User: What chemical problem does the flagella synthesis protein FlgN from Brenneria pose for a 63-residue minibinder?

Expert: The site is largely helical, with greasy side chains interspersed among polar and charged ones. A binder has to cover the former while leaving the latter with partners or water. All structures and binding effects here, however plausible, are computed rather than measured.

User: The target sequence is: MTIKAVLQKMLGLLQQLQETLEQEELELSARVVNSALLQRVTENKSEQLTTLRYFDNQRQKLEQQNNLIAPYAEQSDLHTLWSDIQALTQALSQNNHRNALLLRQHMKYTNETLELLRTKSNNSLYGPDGHSSNKFGR

The starting binder is: DDDDDLSEDEEEEAAEKLQRQLKRFERNGQRPNIQFVLKVIKSSGGIDEDLLEELEEELEEVE

Co-folded model of the target and the binder:
């Protein structure tokens, strides 16, 4: 497999990862989070990253065998592919950061919901004062 | 009216399950992408260190 073909595979995988992060953003932007879809997103990311690591390892082997080094300045087609990979990697980092912020908002909302439900449950039971009607004559 | 303690218990259990699922998603779904992105950036040899520091700061939680 040529280094050009490896770079093309890496770029295609980064584009698939971009689509997966866009799906994640859509789900995290909804009022109600679908946890099953987030699990699917996690599985897709894991698969894409495992494959991407495989091709990055192959890229490094081919660099050594062909005396090449990123950013491949002496071969314009390789340099263009690598520049596209770097640009897309930076865009993915920004998208992932945005998704992390959206996730944190959902976690905060969920925590606040739990606090409300636990407070409402205690009041509904008249909790620690379950016998307070007897204590003060009701 | 249909308000009873079982309905509220079911809501609390669902929220606790969602909380656990979101924490699991944060741990498993967020961190691996960032680590790979940082590895690719570092491997390029052409990314300046200020950009890498900025990306690492974005990985640190605001909390």
């Amino acid at each position: 497999m040529t280094i050009k073909a490896v770079l093309q595979k890496m770029l295609g995988l980064l584009q698939q990862l971009q689509e997966t992060l866009e799906q994640e953003e859509l789900e995290l932007s909804a009022r109600v989070v679908n946890s099953a879809l987030l699990q699917r997103v996690t599985e897709n990311k894991s698969e894409q990253l495992t494959t991407l690591r495989y091709f990055d390892n192959q890229r490094q082997k081919l660099e050594q065998q062909n005396n090449l080094i990123a950013p491949y300045a002496e071969q314009s087609d390789l340099h263009t592919l690598w520049s596209d990979i770097q640009a897309l990697t930076q865009a993915l980092s920004q998208n992932n950061h945005r998704n992390a912020l959206l996730l944190r908002q959902h976690m905060k909302y969920t925590n606040e919901t739990l606090e409300l439900l636990r407070t409402k449950s205690n009041n509904s039971l008249y909790g620690p004062d379950g016998h307070s009607s007897n204590k003060f004559g009701r | 009216d249909d308000d009873d303690d079982l309905s509220e218990d079911e809501e609390e259990e669902a929220a606790e399950k969602l909380q656990r699922q979101l924490k699991r998603f944060e741990r498993n779904g967020q961190r691996p992408n960032i680590q790979f992105v940082l590895k690719v950036i570092k491997s390029s040899g052409g990314i300046d260190e200020d950009l890498l520091e900025e990306l690492e700061e974005e990985l640190e939680e605001v909390e």

Suppose the binder takes glutamate 16 to tyrosine, leucine 51 to histidine and valine 62 to alanine. What happens to binding?

Expert: Probably little change, so the starting design remains the baseline. In the binder's first helix, Tyr16 still lies against target Leu114, and a hydrogen bond to Arg118 replaces the salt bridge. In its second helix, His51 gives up target Gln90, and Ala62 loses a faint contact with target Arg104.

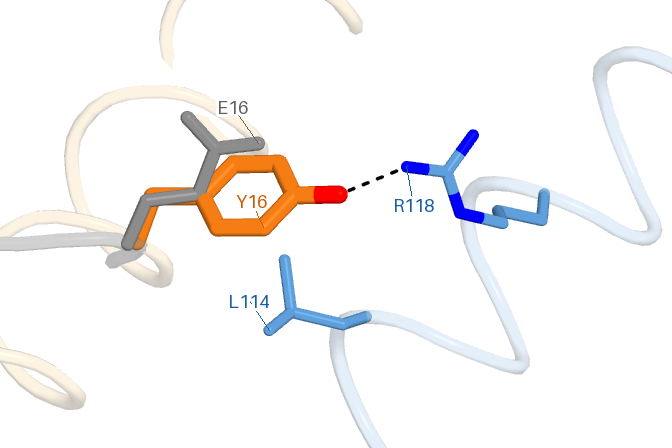
Glutamate 16 to tyrosine beside target Leu114 and Arg118, with the old side chain gray, the new one orange and the target blue. Here and below, any dashes link polar atoms that lie close in one sampled model; the discussion ignores those that don't recur across predictions.

User: Tell me if phenylalanine 25 to methionine, glutamine 30 to asparagine and glutamate 63 to arginine together compromise binding.

Expert: Yes, predicted binding suffers, and the baseline stays. Binder Phe25 sits among target Glu24, Leu38, Val41, Thr42 and Leu103, Gln30 hydrogen-bonds to target Glu24, and the terminal Glu63 grazes target Arg104. The variant cannot be placed reliably, and no single edit can be blamed.

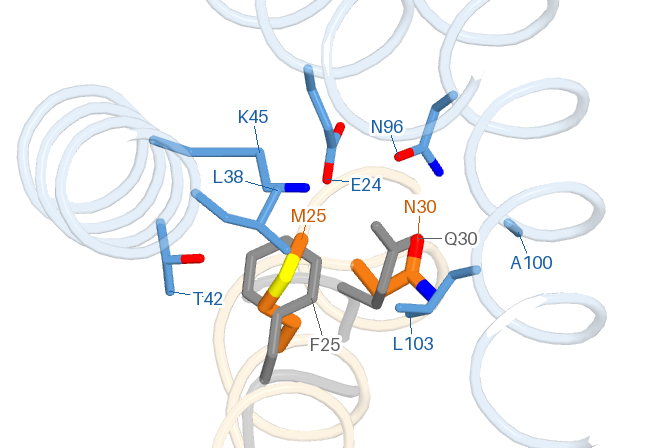
Phenylalanine 25 to methionine and glutamine 30 to asparagine, with target Glu24, Leu38, Ala100 and Leu103.

User: Classify the effect of glutamate 12 to phenylalanine as increased, decreased or unchanged binding.

Expert: Essentially unchanged in the prediction, so it is not kept. Binder Phe12 rests on target Leu114 and Leu117, and binder Glu8 pairs with target Lys120, but the salt bridges from positions 12 and 16 to target Arg118 disappear. These changes may cancel.

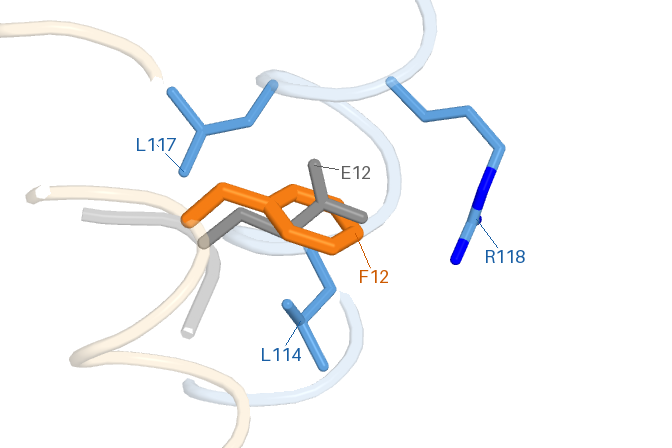
Glutamate 12 to phenylalanine, with target Leu114, Leu117 and Arg118.

User: Evaluate isoleucine 41 to methionine: better binder, worse binder or equivalent?

Expert: A better binder, as modelled, and the new baseline. Late in the first helix, Met41 keeps isoleucine's contact with target Thr89 and adds Gln90, plausibly through its longer, flexible chain. Binder Gln35, Glu58 and Glu61 also form polar links to target Arg53, His97 and Arg104, respectively.

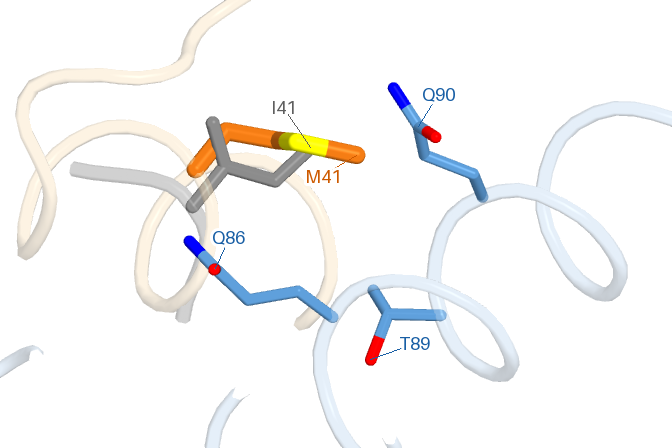
Isoleucine 41 to methionine, with target Gln86, Thr89 and Gln90.

User: What if glutamine 21 to isoleucine is introduced?

Expert: Binding probably weakens, so Gln21 stays. Isoleucine leans on target Ser35, which glutamine only skims, while binder Phe25 shifts from target Ser35 and Gln39 toward Glu24, Thr42 and Leu103. Binder Gln35 loses its bond to target Arg53. A branched hydrocarbon may suit this polar spot poorly.

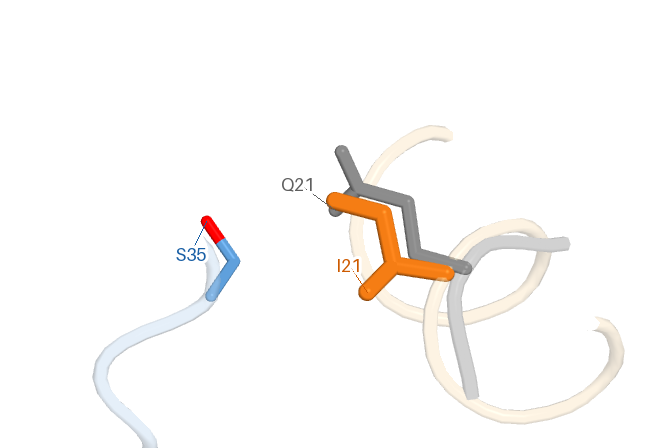
Glutamine 21 to isoleucine, with target Ser35.

User: Does glutamate 12 to isoleucine compromise binding?

Expert: No, binding is predicted to hold about level, and the baseline stands. Position 12 trades its salt bridge with target Arg118 for nonpolar contact with Leu117. As with phenylalanine, the exchange appears roughly even.

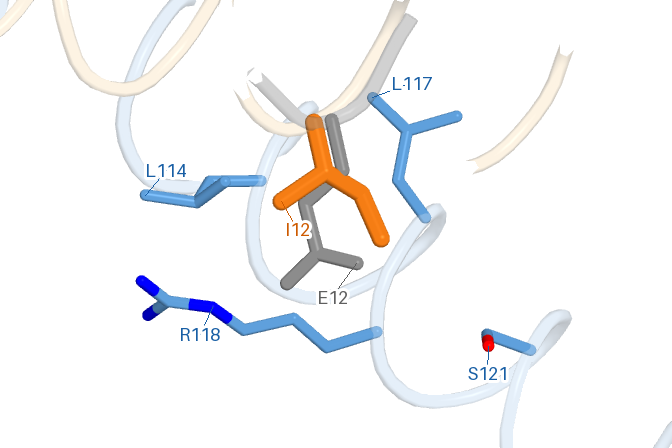
Glutamate 12 to isoleucine, with target Leu114, Leu117 and Arg118.

User: How would you classify arginine 24 to proline?

Expert: Predicted binding is sharply decreased, and the edit is dropped. Binder Arg24 only brushes target Gln39, yet the variant has no dependable bound arrangement. Proline lacks the backbone hydrogen a helix needs, so it likely distorts the main binding helix.

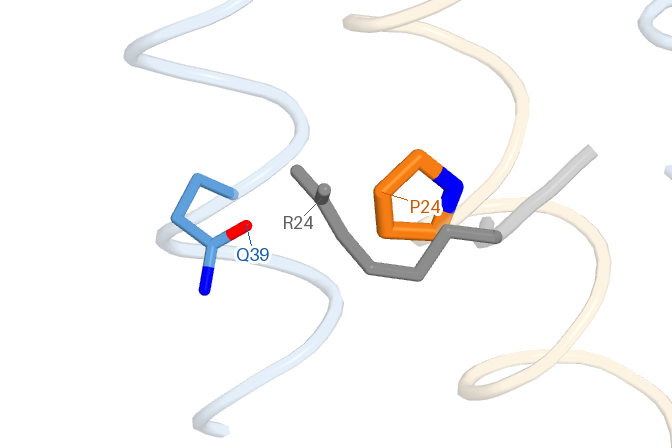
Arginine 24 to proline, with target Gln39.

User: Evaluate glutamine 30 to phenylalanine, glutamine 35 to leucine and serine 44 to phenylalanine together.

Expert: A worse binder by prediction, so none is kept. Binder Phe30 meets target Glu24, Asn99, Ala100 and Leu103, and Phe44, in the loop, reaches target Met10, Trp82 and their neighbors. However, binder position 30 loses its hydrogen bond to target Asn96, Leu35 lets go of target Arg53, and Leu22 leaves target Leu103. The added bulk may not repay those losses.

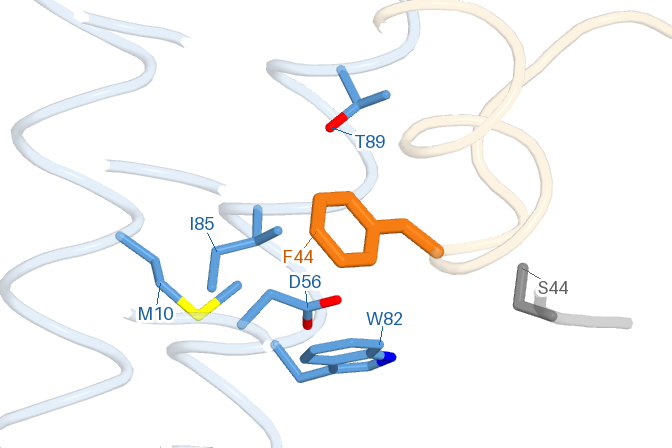
Serine 44 to phenylalanine, with the old binder laid onto the new pose, near target Met10, Trp82 and Thr89.

User: Suppose we combine glutamine 21 to valine, phenylalanine 25 to glutamate and proline 32 to serine. What happens?

Expert: Binding is expected to weaken, leaving the baseline in place. Binder Val21 touches target Leu38 and Gln39, and Ser32, like proline, hardly reaches target Leu49. Binder Glu25 bonds with target Thr42 and Lys45 but comes close to the target's negative Glu24. Repulsion is a possible cause, though the edits are not separated.

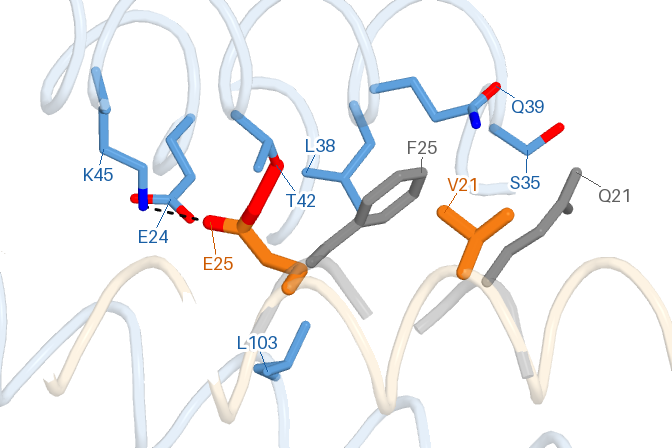
Phenylalanine 25 to glutamate and glutamine 21 to valine, with target Glu24, Leu38, Thr42 and Lys45.

User: Tell me if glutamate 61 to tryptophan compromises binding.

Expert: Yes, in the model, so Glu61 stays. Near the end of the second helix, it forms a salt bridge with target Arg104. Tryptophan lies against that arginine but cannot balance its charge, which probably matters here.

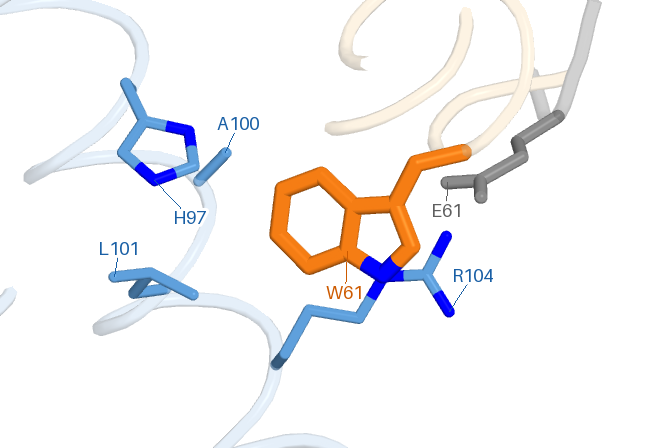
Glutamate 61 to tryptophan, with target His97, Ala100 and Arg104.

User: Classify aspartate 9 to glutamine, arginine 24 to serine and phenylalanine 25 to tyrosine in combination.

Expert: Computed binding is decreased, and the baseline is retained. Binder position 9 has no lasting target contact either way, and Ser24 loses a marginal one with target Gln39. Binder Tyr25 leaves target Ser35 and Gln39, hydrogen-bonds to Glu24, and meets Thr42 and Leu103. This variant alone cannot show which edit is responsible.

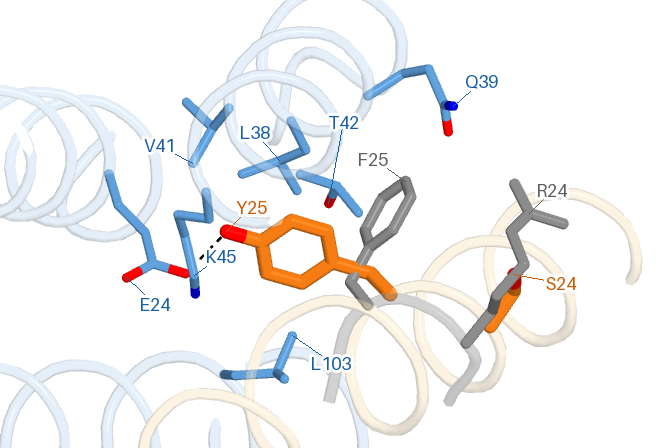
Phenylalanine 25 to tyrosine and arginine 24 to serine, with target Glu24, Gln39, Thr42 and Leu103.

User: Is glutamate 58 to aspartate better, worse or equivalent?

Expert: About equivalent, as predicted, and not adopted. The shorter acid in the second helix loses the hydrogen bond to target His97, suggesting that this bond contributes little.

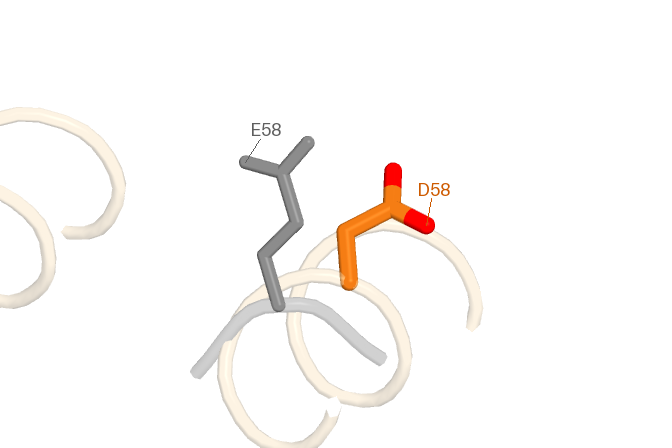
Glutamate 58 to aspartate, with the old binder laid onto the new pose and no target residue close enough to draw.

User: What would leucine 22 to glutamine do to binding?

Expert: It would probably weaken it severely, so Leu22 stays. This binder leucine nestles against target Leu103, His106 and Met107. With glutamine, no trustworthy complex emerges, likely because a polar amide is costly to bury on that largely greasy patch.

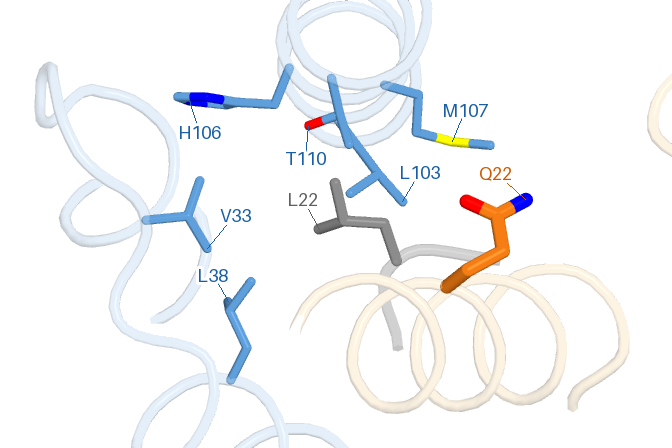
Leucine 22 to glutamine, with the variant laid onto the earlier pose, near target Leu103, His106 and Met107.

User: Does phenylalanine 25 to tyrosine compromise binding by itself?

Expert: Yes, the prediction is weaker binding, and it is discarded. Binder Tyr25 again bonds to target Glu24 and touches Leu38, Thr42 and Leu103. Farther along, binder Gln35, Phe36 and Lys39 lose target Arg53, Leu14 and Asn57, respectively. Accommodating the hydroxyl may shift the helix.

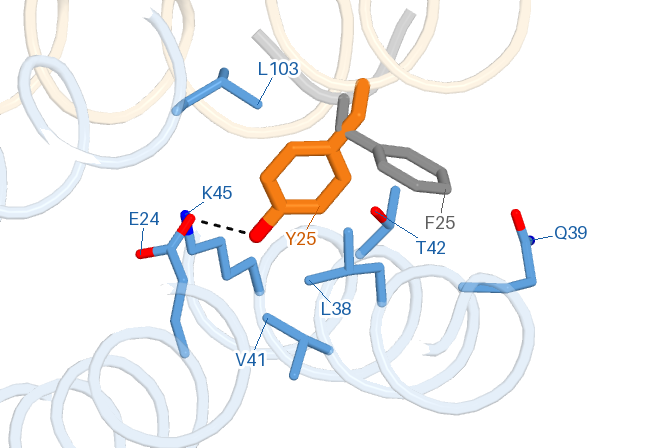
Phenylalanine 25 to tyrosine, with target Glu24, Leu38, Thr42 and Leu103.

User: Classify the effect of phenylalanine 25 to leucine.

Expert: Predicted binding is greatly increased, making this the baseline. Binder Leu25 settles among target Glu24, Leu28, Thr42 and Leu103. Binder Leu18 gains target Val33, and Gln21 hydrogen-bonds to the backbone of target Ser35. Some polar links vanish, including binder Gln35 to target Arg53. Tyrosine reaches much the same area, so leucine's advantage is probably its compact, nonpolar shape.

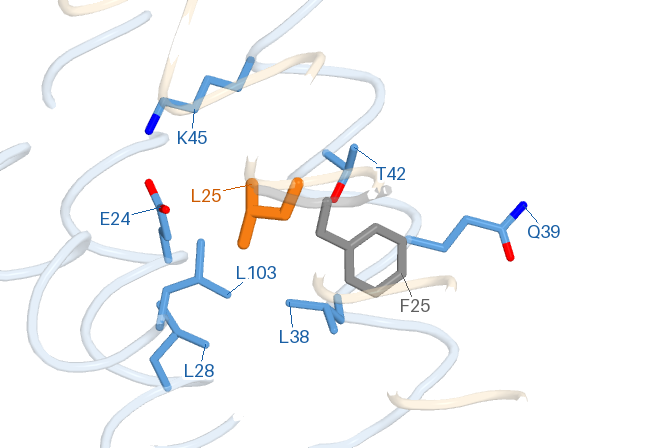
Phenylalanine 25 to leucine, with target Glu24, Leu28, Thr42 and Leu103.

User: Evaluate glutamine 19 to arginine.

Expert: Roughly equivalent in the model, so Gln19 remains. Arginine preserves the hydrogen bond to target Asn111 and contact with Leu114. It adds target Met107, which binder Glu26 loses, and approaches the target's positive Arg118, perhaps offsetting any gain.

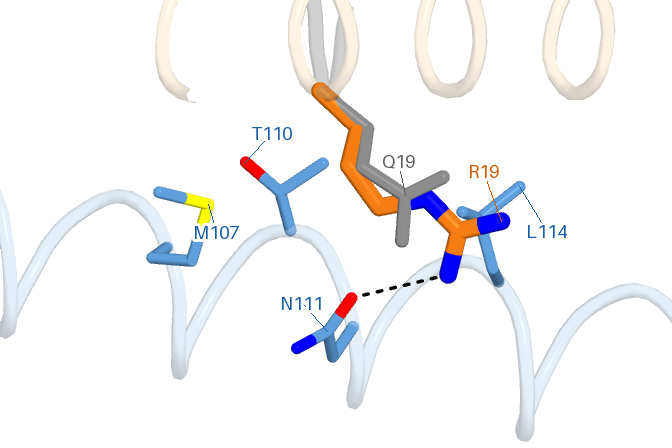
Glutamine 19 to arginine, with target Met107, Asn111 and Leu114.

User: Suppose glutamine 35 to tyrosine is introduced. What follows?

Expert: Binding is expected to fall steeply, and the edit is rejected. Binder Gln35 now only skims target Arg53, and tyrosine finds no stable partner. Binder Lys39 and Ser43 lose their packing against target Asp56 and Trp82, but the contacts do not really explain so large a drop.

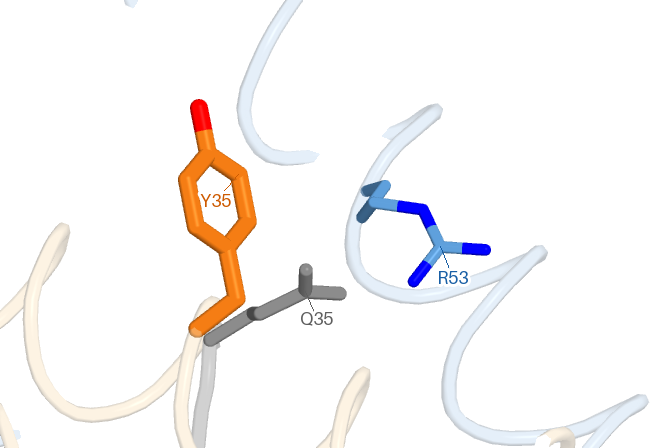
Glutamine 35 to tyrosine, with target Arg53.

User: Tell me if phenylalanine 36 to proline compromises binding.

Expert: Yes, heavily, by prediction, so Phe36 stays. Its ring rests against target Met10, Leu14 and Leu52, and the variant yields no credible placement. Proline both removes that ring and probably disrupts the helix, so their shares are unclear.

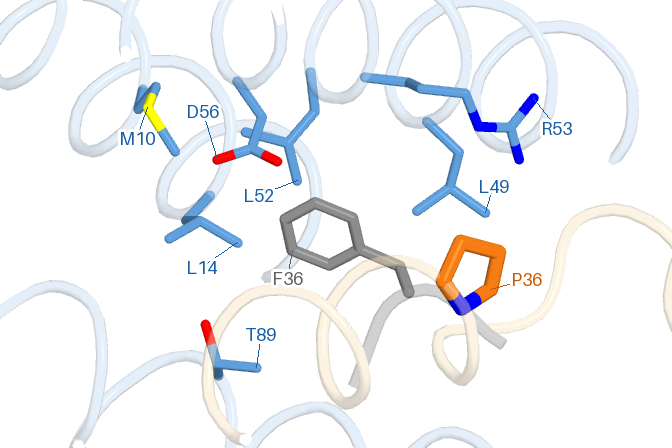
Phenylalanine 36 to proline, with target Met10, Leu14 and Leu52.

User: Classify glutamate 12 to isoleucine, glutamate 26 to methionine and leucine 51 to phenylalanine together.

Expert: Predicted binding is increased, and all three are carried forward. Binder Ile12 exchanges target Arg118 for Leu117, Met26 keeps target Leu103 but leaves Met107, and Phe51 grazes target Ser93, where leucine had no regular partner. Removing charge beside target leucines may help, but Ile12 alone was neutral on an earlier baseline, and no edit can claim the gain.

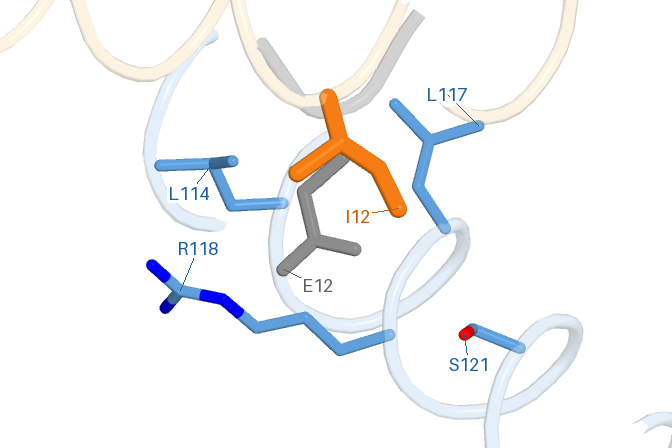
Glutamate 12 to isoleucine, with target Leu114, Leu117 and Arg118.

User: Which design is best overall?

Expert: That last variant, predicted to bind far better than the start. It carries Ile12, Leu25, Met26, Met41 and Phe51.

Its sequence is: DDDDDLSEDEEIEAAEKLQRQLKRLMRNGQRPNIQFVLKVMKSSGGIDEDFLEELEEELEEVE

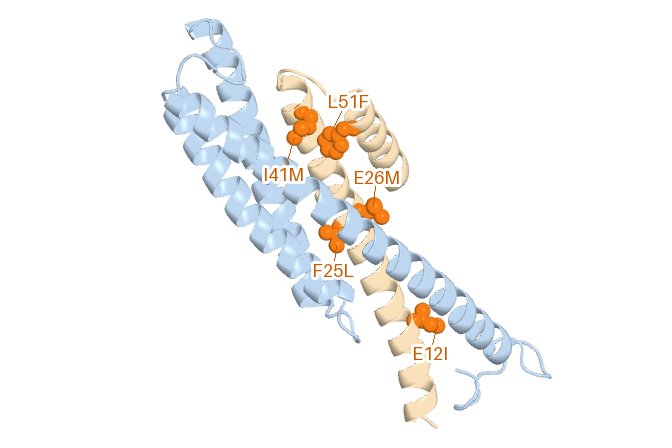
The final complex, with the target pale blue, the binder pale orange and side chains that differ from the start as orange spheres.

User: What does this target want from a binder?

Expert: The predictions favor an unbroken first helix with well-fitted nonpolar side chains. Binder Leu22 covers target Leu103, His106 and Met107, while position 25 does best with compact leucine near target Glu24, Thr42 and Leu103. Binder Phe36 covers target Met10, Leu14 and Leu52, and methionine at 41 spans target Thr89 and Gln90.

Around these, they favor glutamine at binder positions 21 and 35 and glutamate at 61, opposite target Arg104. Binder Gln30, bonded to target Glu24 and Asn96, also looks worth keeping, though it was only changed alongside other edits. Positions 12, 19 and 58 tolerate the replacements tried.

The predictions argue against proline at binder positions 24 or 36, a polar amide at 22, tyrosine at 25 or 35, and possibly an acid facing target Glu24. Fit appears to matter more than added bulk or extra contacts.